# Reshaping a nanobody on a phosphate-binding protein

The surface this nanobody covers combines a largely hydrophobic helix face, a proline-rich loop and a neighboring patch of aliphatic and asparagine side chains, with lysines scattered among them. It belongs to the substrate-binding protein of a phosphate ABC transporter from Gammaproteobacteria.

Target sequence: MRKILCTILFLSFSTSTLAEISVIVHKGNTNSFNKNVISNIFLGKIKTFPDGSVAIPIKQEDESINTRFSVEALKKSPSQLKAYWAKLLFTGKGIPPKAVANDIEVLELVNSNPNIIGYIDSNKVTDSVKVIATY

Starting nanobody: QVQLQESGGGLEQPGGSLRLSCATSGVTSDIDIIGWYRQAPGKQRELVATFESYGTTIYADFVEGRFTISRDNAKNTVYLQMNGLRPEDTAVYYCHASLLDLRTVTLSEYWGQGTQVTVSS

Each reported effect comes from assessing a predicted interface, so structures and outcomes alike are computed rather than measured. Numbering runs sequentially along each chain and follows no antibody scheme. Substitutions are always in the binder, and each variant is built on and compared with the working design, the best one so far.

## 1. E52→Y

For the E52→Y variant, the predicted strength of binding holds roughly steady. In CDR2, E52 forms a salt bridge with the target's K59 and rests against its P96. Tyrosine keeps the proline contact but loses the charge pairing, while binder S53 picks up a hydrogen bond to K59, which may compensate. E52 stays.

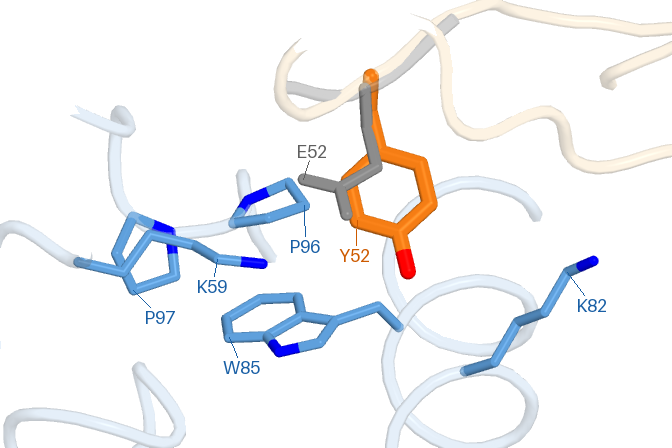
E52→Y near target K59, W85 and P96, with the old side chain gray, the new one orange and target residues blue. Only one of the repeated predictions is pictured each time, with dashes for its possible hydrogen bonds; the discussion ignores those that don't recur across predictions.

## 2. T50→S + T57→D

There is reason to expect that T50→S + T57→D weakens binding. In CDR2, T50 grazes the target's L89, and the backbone of T57 hydrogen-bonds to its K82. Aspartate might seem a natural partner for that lysine, but the variant cannot be placed reliably on the target, and the two effects cannot be separated. Both threonines remain.

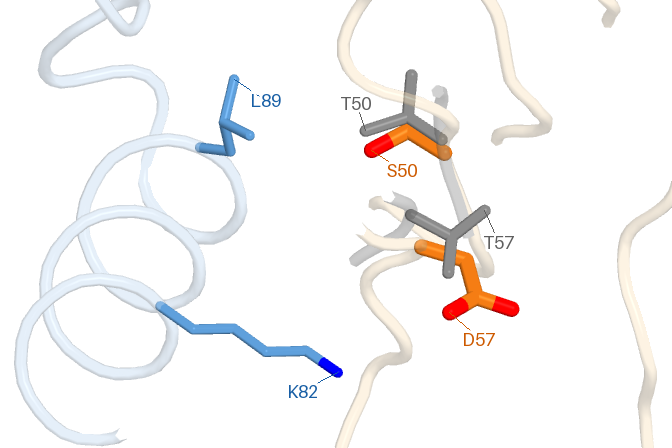
T50→S + T57→D with target K82 and L89.

## 3. T28→L + V105→I

Against the target, the T28→L + V105→I form is predicted to outperform the working design. Position 28 in CDR1 makes no lasting contact as either residue. In CDR3, V105 lies against the target's I56 and N115, and isoleucine extends that packing to N113. Binder S53 also settles against target K98.

An extra methyl group filling spare room is a plausible explanation, though neither substitution is tested alone. Both enter the working design.

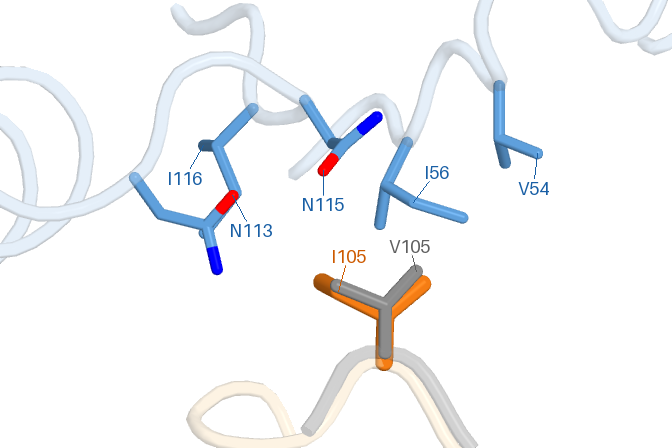
V105→I among target I56, N113, N115 and I116.

## 4. I105→F

The I105→F variant is judged far worse than the working design in predicted binding. Isoleucine fits against the target's I56, N113 and N115, whereas phenylalanine leaves no trustworthy model of the complex. The site probably has room for a compact aliphatic group but not a rigid ring. I105 is kept.

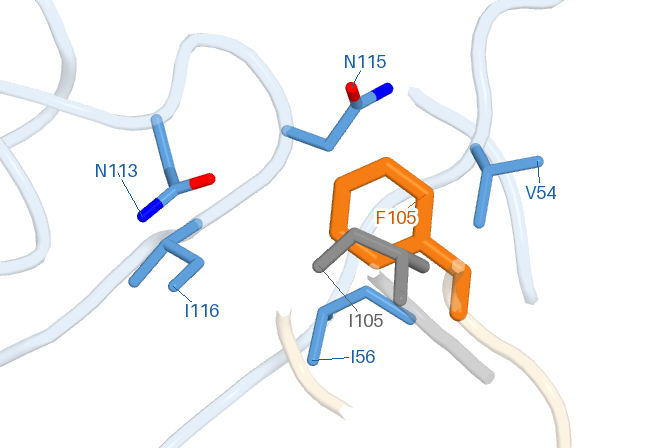
I105→F beside target I56, N113 and N115.

## 5. I33→Y

Consider I33→Y, which lowers the predicted affinity. In CDR1, I33 touches the target's I95. Tyrosine reaches P96 as well, and binder Y54 gains contact with target A99. However, binder E52 comes off P96, while S53 loses both its packing on target K98 and its hydrogen bond to the A99 backbone. The ring seems to win its contact by displacing CDR2, and it is not adopted.

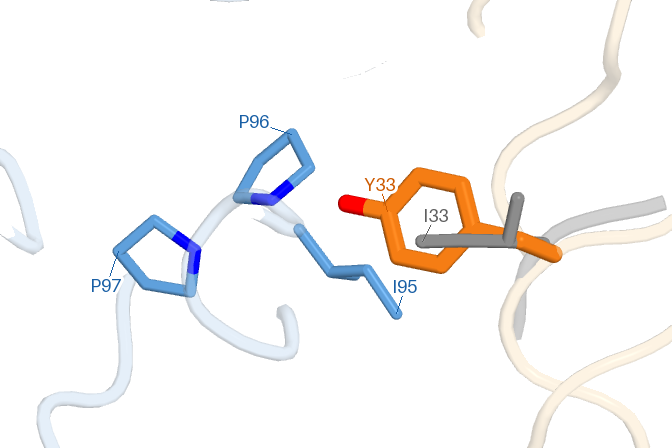
I33→Y next to target I95, P96 and P97.

## 6. D32→S

With D32→S, predicted binding heads sharply downward. D32 in CDR1 lies along the target's K98 and forms a salt bridge with it. With serine, no convincing bound arrangement emerges. Being both small and neutral, it may offer the lysine neither a countercharge nor enough surface to pack against. D32 stays.

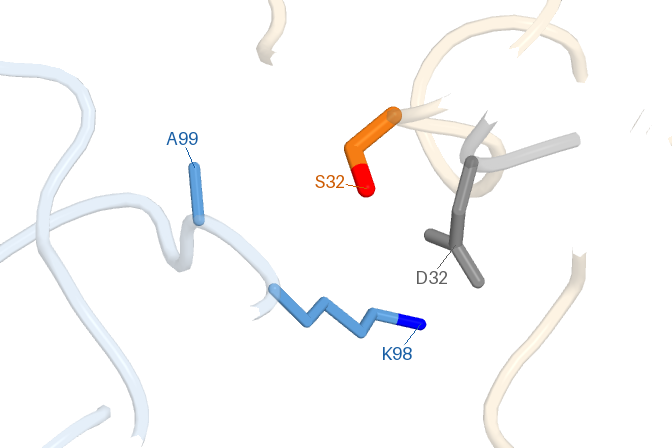
D32→S with target K98 and A99.

## 7. S53→P + Y54→R

For the S53→P + Y54→R variant, the predicted strength of binding shrinks greatly. In CDR2, S53 touches the target's K98 and hydrogen-bonds to the backbone of its A99; proline only brushes P96 and P97. Y54 rests on target E61, where arginine adds a salt bridge and also reaches A99. Elsewhere, binder T56 meets target K82 and binder E46 leaves target F90.

Proline cannot donate a hydrogen bond and may distort the loop, but either substitution could be responsible. The new salt bridge does not rescue the pair, and both are dropped.

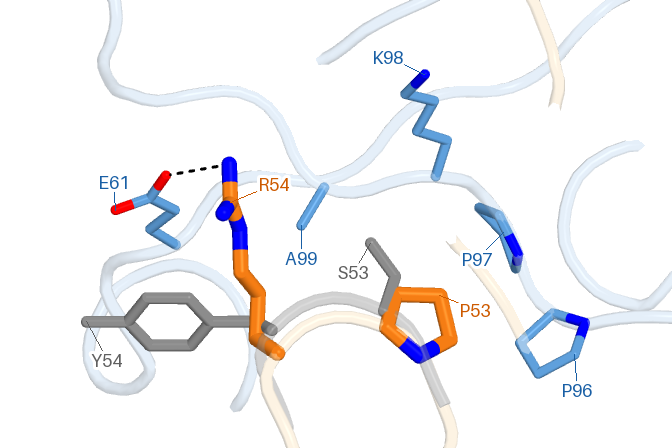
S53→P + Y54→R near target E61, P96, P97, K98 and A99.

## 8. Y54→D

There is reason to expect that Y54→D makes binding much weaker. Tyrosine packs against the target's E61, and with aspartate the binder has no dependable placement. Removing a broad ring and putting a negative charge near a glutamate could both contribute. Y54 remains.

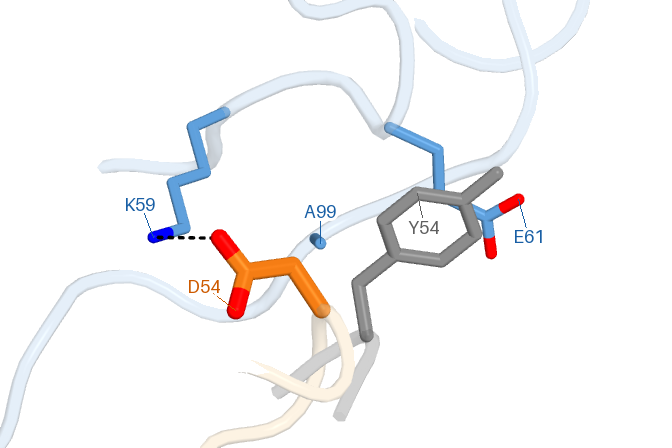
Y54→D with target K59, E61 and A99.

## 9. I58→F

Against the target, the I58→F form is predicted to perform better than the working design. The binder's I58, in CDR2, touches K82 and A86 on the target helix. Phenylalanine keeps those and spreads across W85, L89 and F90, a broad hydrophobic face that plausibly suits a flat ring.

Around it, binder Y54 and T56 gain contact with target A99 and K82, respectively, while binder E46, S53 and L107 let go of target F90, K98 and I95. F58 joins the working design.

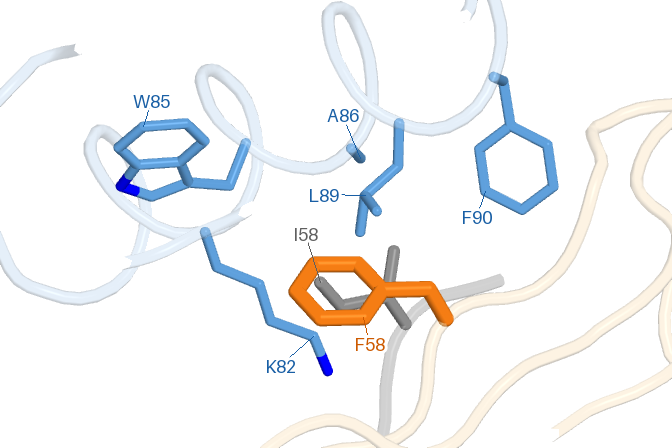
I58→F against target K82, W85, A86, L89 and F90.

## 10. L100→F

The L100→F variant is judged worse than the working design in modelled binding. In CDR3, L100 packs along the target's K98 and hydrogen-bonds to it through the backbone. Phenylalanine preserves the hydrogen bond but packs on target I56 instead, suggesting that an aliphatic side chain fits better beside the lysine's hydrocarbon stem. L100 is retained.

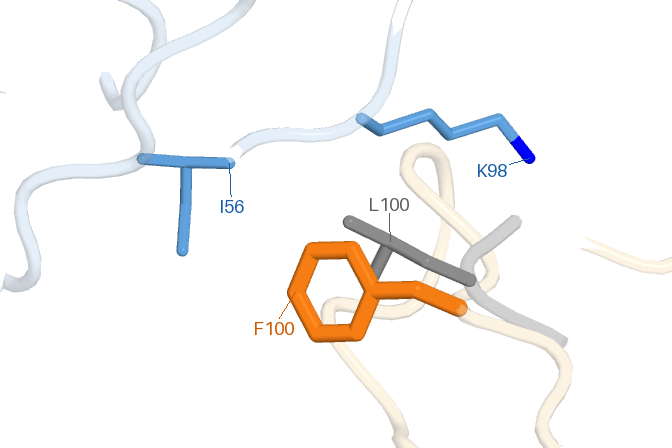
L100→F with target I56 and K98.

## 11. T106→R

Consider T106→R, which neither raises nor lowers the predicted affinity appreciably. Neither threonine nor arginine holds a persistent target contact at this CDR3 position, which probably explains why such a large chemical change matters so little. T106 stays.

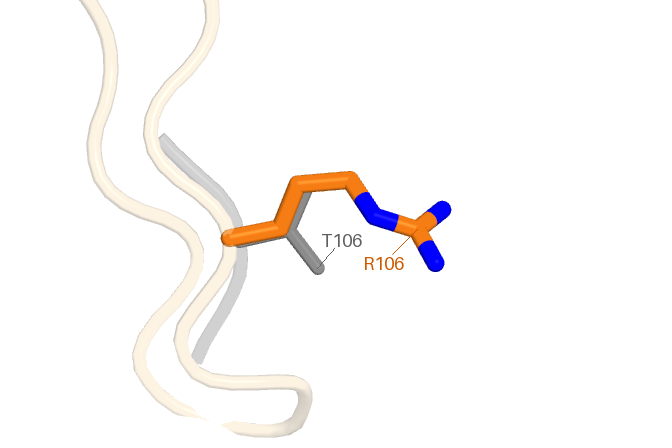
T106→R, with no target residue close enough to be drawn.

## 12. E52→N

For E52→N, the direction of predicted binding is steeply downward. The glutamate's salt bridge to target K59 and its packing on P96 give way to a complex that cannot be modelled with confidence. Lost charge is an incomplete explanation, since tyrosine is tolerated here. Asparagine may be too short to keep the proline contact as well. E52 is kept.

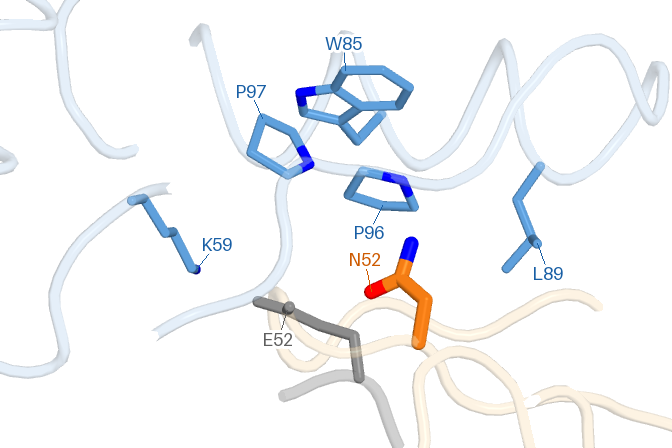
E52→N near target K59, W85 and P96.

## 13. I33→L

For the I33→L variant, the predicted strength of binding grows. In the current working design, I33 only skims the target's P96. Leucine packs against target I95, and binder L107 regains its own contact with that residue. Moving the branch point farther from the backbone seems to improve the fit without tyrosine's bulk. L33 is carried forward.

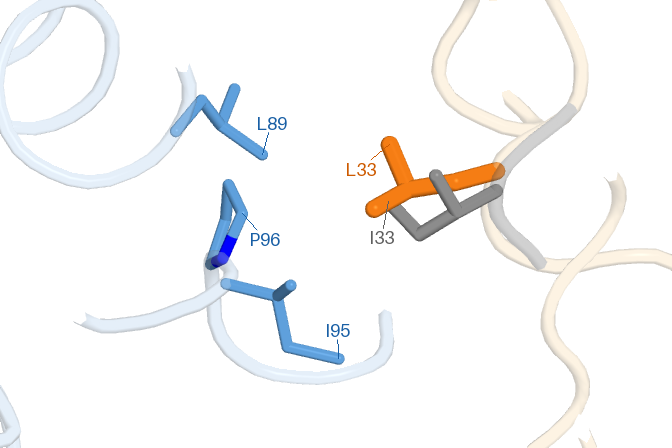
I33→L with target L89, I95 and P96.

## 14. F58→I

There is reason to expect that F58→I weakens binding. Back as isoleucine, the binder's position 58 keeps target A86 and L89 but gives up K82, W85 and F90, and binder T56 also leaves K82. New contacts from binder L33, E46 and Y54 to target P96, F90 and V100, respectively, apparently fall short of making up for this. The reversal supports the value of a ring on this helix, and F58 stays.

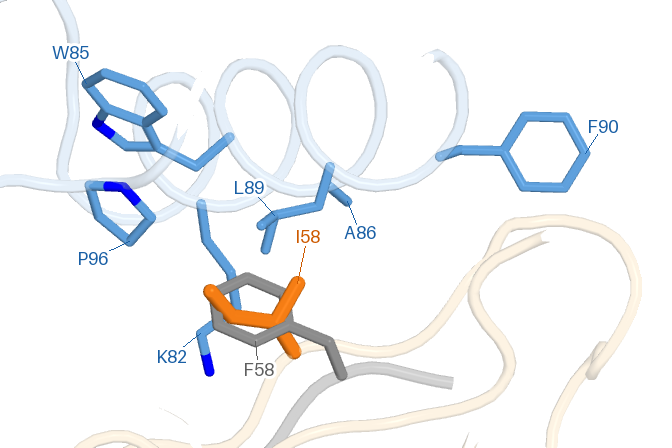
F58→I against target K82, W85, A86, L89 and F90.

## 15. D32→H + L100→V

Against the target, the D32→H + L100→V form is predicted to perform on a par with the working design. Histidine gives up the salt bridge to target K98 but still packs there, while also touching P96 and hydrogen-bonding to its backbone. Valine keeps leucine's packing on K98 without the backbone hydrogen bond, and binder D30 forms one instead. Binder I105 gains target I116 as binder L107 loses target I95.

The losses and gains appear to balance, and neither substitution is adopted.

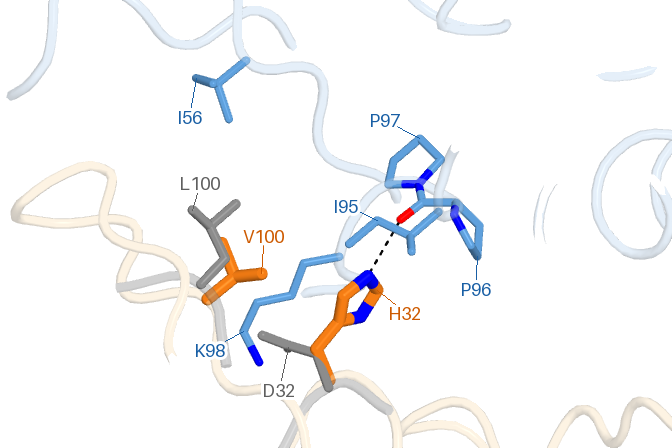
D32→H + L100→V around target I95, P96 and K98.

## 16. D32→I + L102→I

The D32→I + L102→I variant is judged about equivalent to the working design in predicted binding. At position 32, isoleucine trades the salt bridge for packing on target I95 while staying against K98. At 102 in CDR3, it keeps leucine's contacts with target K98, L109 and I116 and the backbone hydrogen bond to N113, but loses the target's I58.

A backbone hydrogen bond to K98 shifts from binder L100 to S29. Binder L33 and Y54 gain target P96 and V100, respectively, while binder L107 leaves target I95. Packing may again stand in for the salt bridge, though only a paired change shows it. D32 and L102 remain.

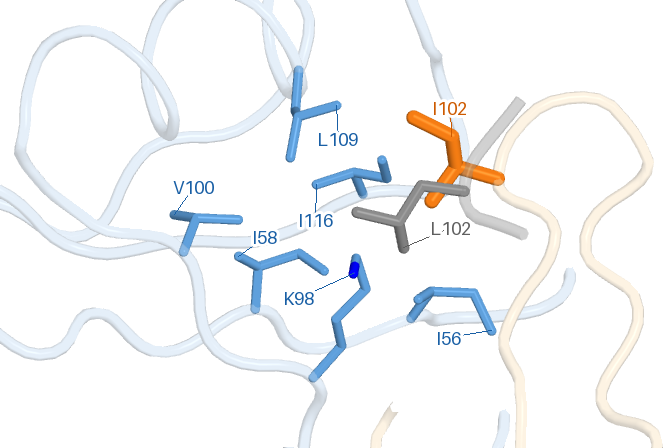
L102→I among target I58, K98, L109 and I116.

## 17. E52→L + S98→F

Consider E52→L + S98→F: predicted affinity falls below that of the working design. Leucine holds on to the target's P96 but cannot pair with its K59. The binder's S98 in CDR3 has no stable contact, whereas phenylalanine reaches target I95. An uncompensated loss at K59 or crowding by the ring could account for the drop. Neither is kept.

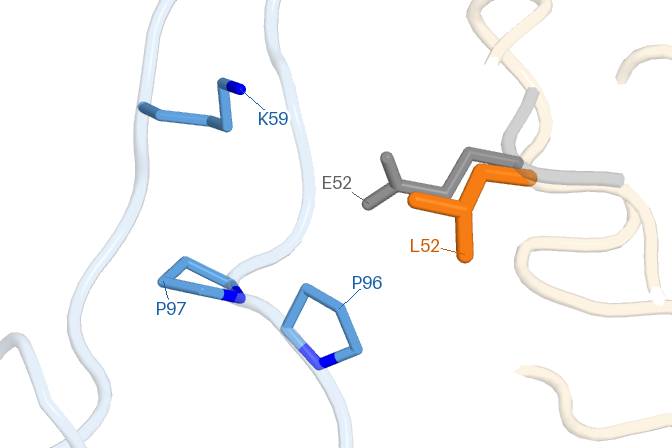
E52→L with target K59, P96 and P97.

## 18. Y59→H

With Y59→H, predicted binding shows no clear movement either way. This CDR2 position makes only glancing contact with the target's F90 as tyrosine or histidine, so there is probably little to gain or lose. Y59 stays.

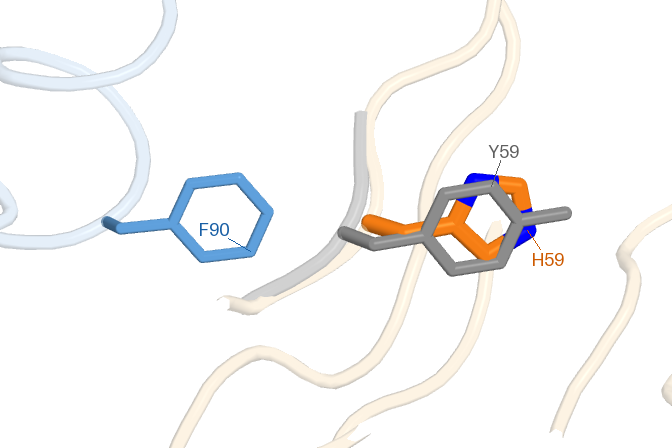
Y59→H near target F90.

## What this target wants from a binder

The best design is variant 13, which carries T28→L + I33→L + I58→F + V105→I. Its interface is modelled with confidence, and it is predicted to bind far better than the starting nanobody.

Final sequence: QVQLQESGGGLEQPGGSLRLSCATSGVLSDIDLIGWYRQAPGKQRELVATFESYGTTFYADFVEGRFTISRDNAKNTVYLQMNGLRPEDTAVYYCHASLLDLRTITLSEYWGQGTQVTVSS

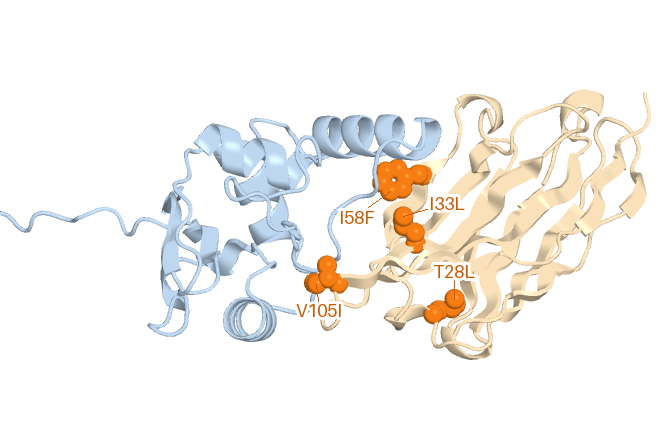
The final complex, with the target pale blue, the binder pale orange and side chains that differ from the start as orange spheres.

The predictions favor hydrophobic side chains matched in shape to each patch. The target helix from K82 to F90 suits an aromatic ring at binder position 58, flanked by L47, T56, A60 and a backbone hydrogen bond from T57. Target I95 suits leucine at 33, supported by binder L107. In CDR3, the aliphatic L100, L102 and I105 cover the target surface around I56, K98, L109 and I116, while the backbones of L100 and L102 hydrogen-bond to K98 and N113.

At the target's lysines, the predictions favor keeping binder D32 against K98, and E52 and Y54 against K59. Neither salt bridge looks indispensable, since variants that keep the packing and find other contacts can break even, though none pulls ahead.

The substitutions to avoid, by these predictions, are aromatic rings at binder positions 33, 100 and 105, and short polar replacements such as serine at 32, asparagine at 52 and aspartate at 54. Positions 59 and 106 appear tolerant, but offer no gain with the residues tried.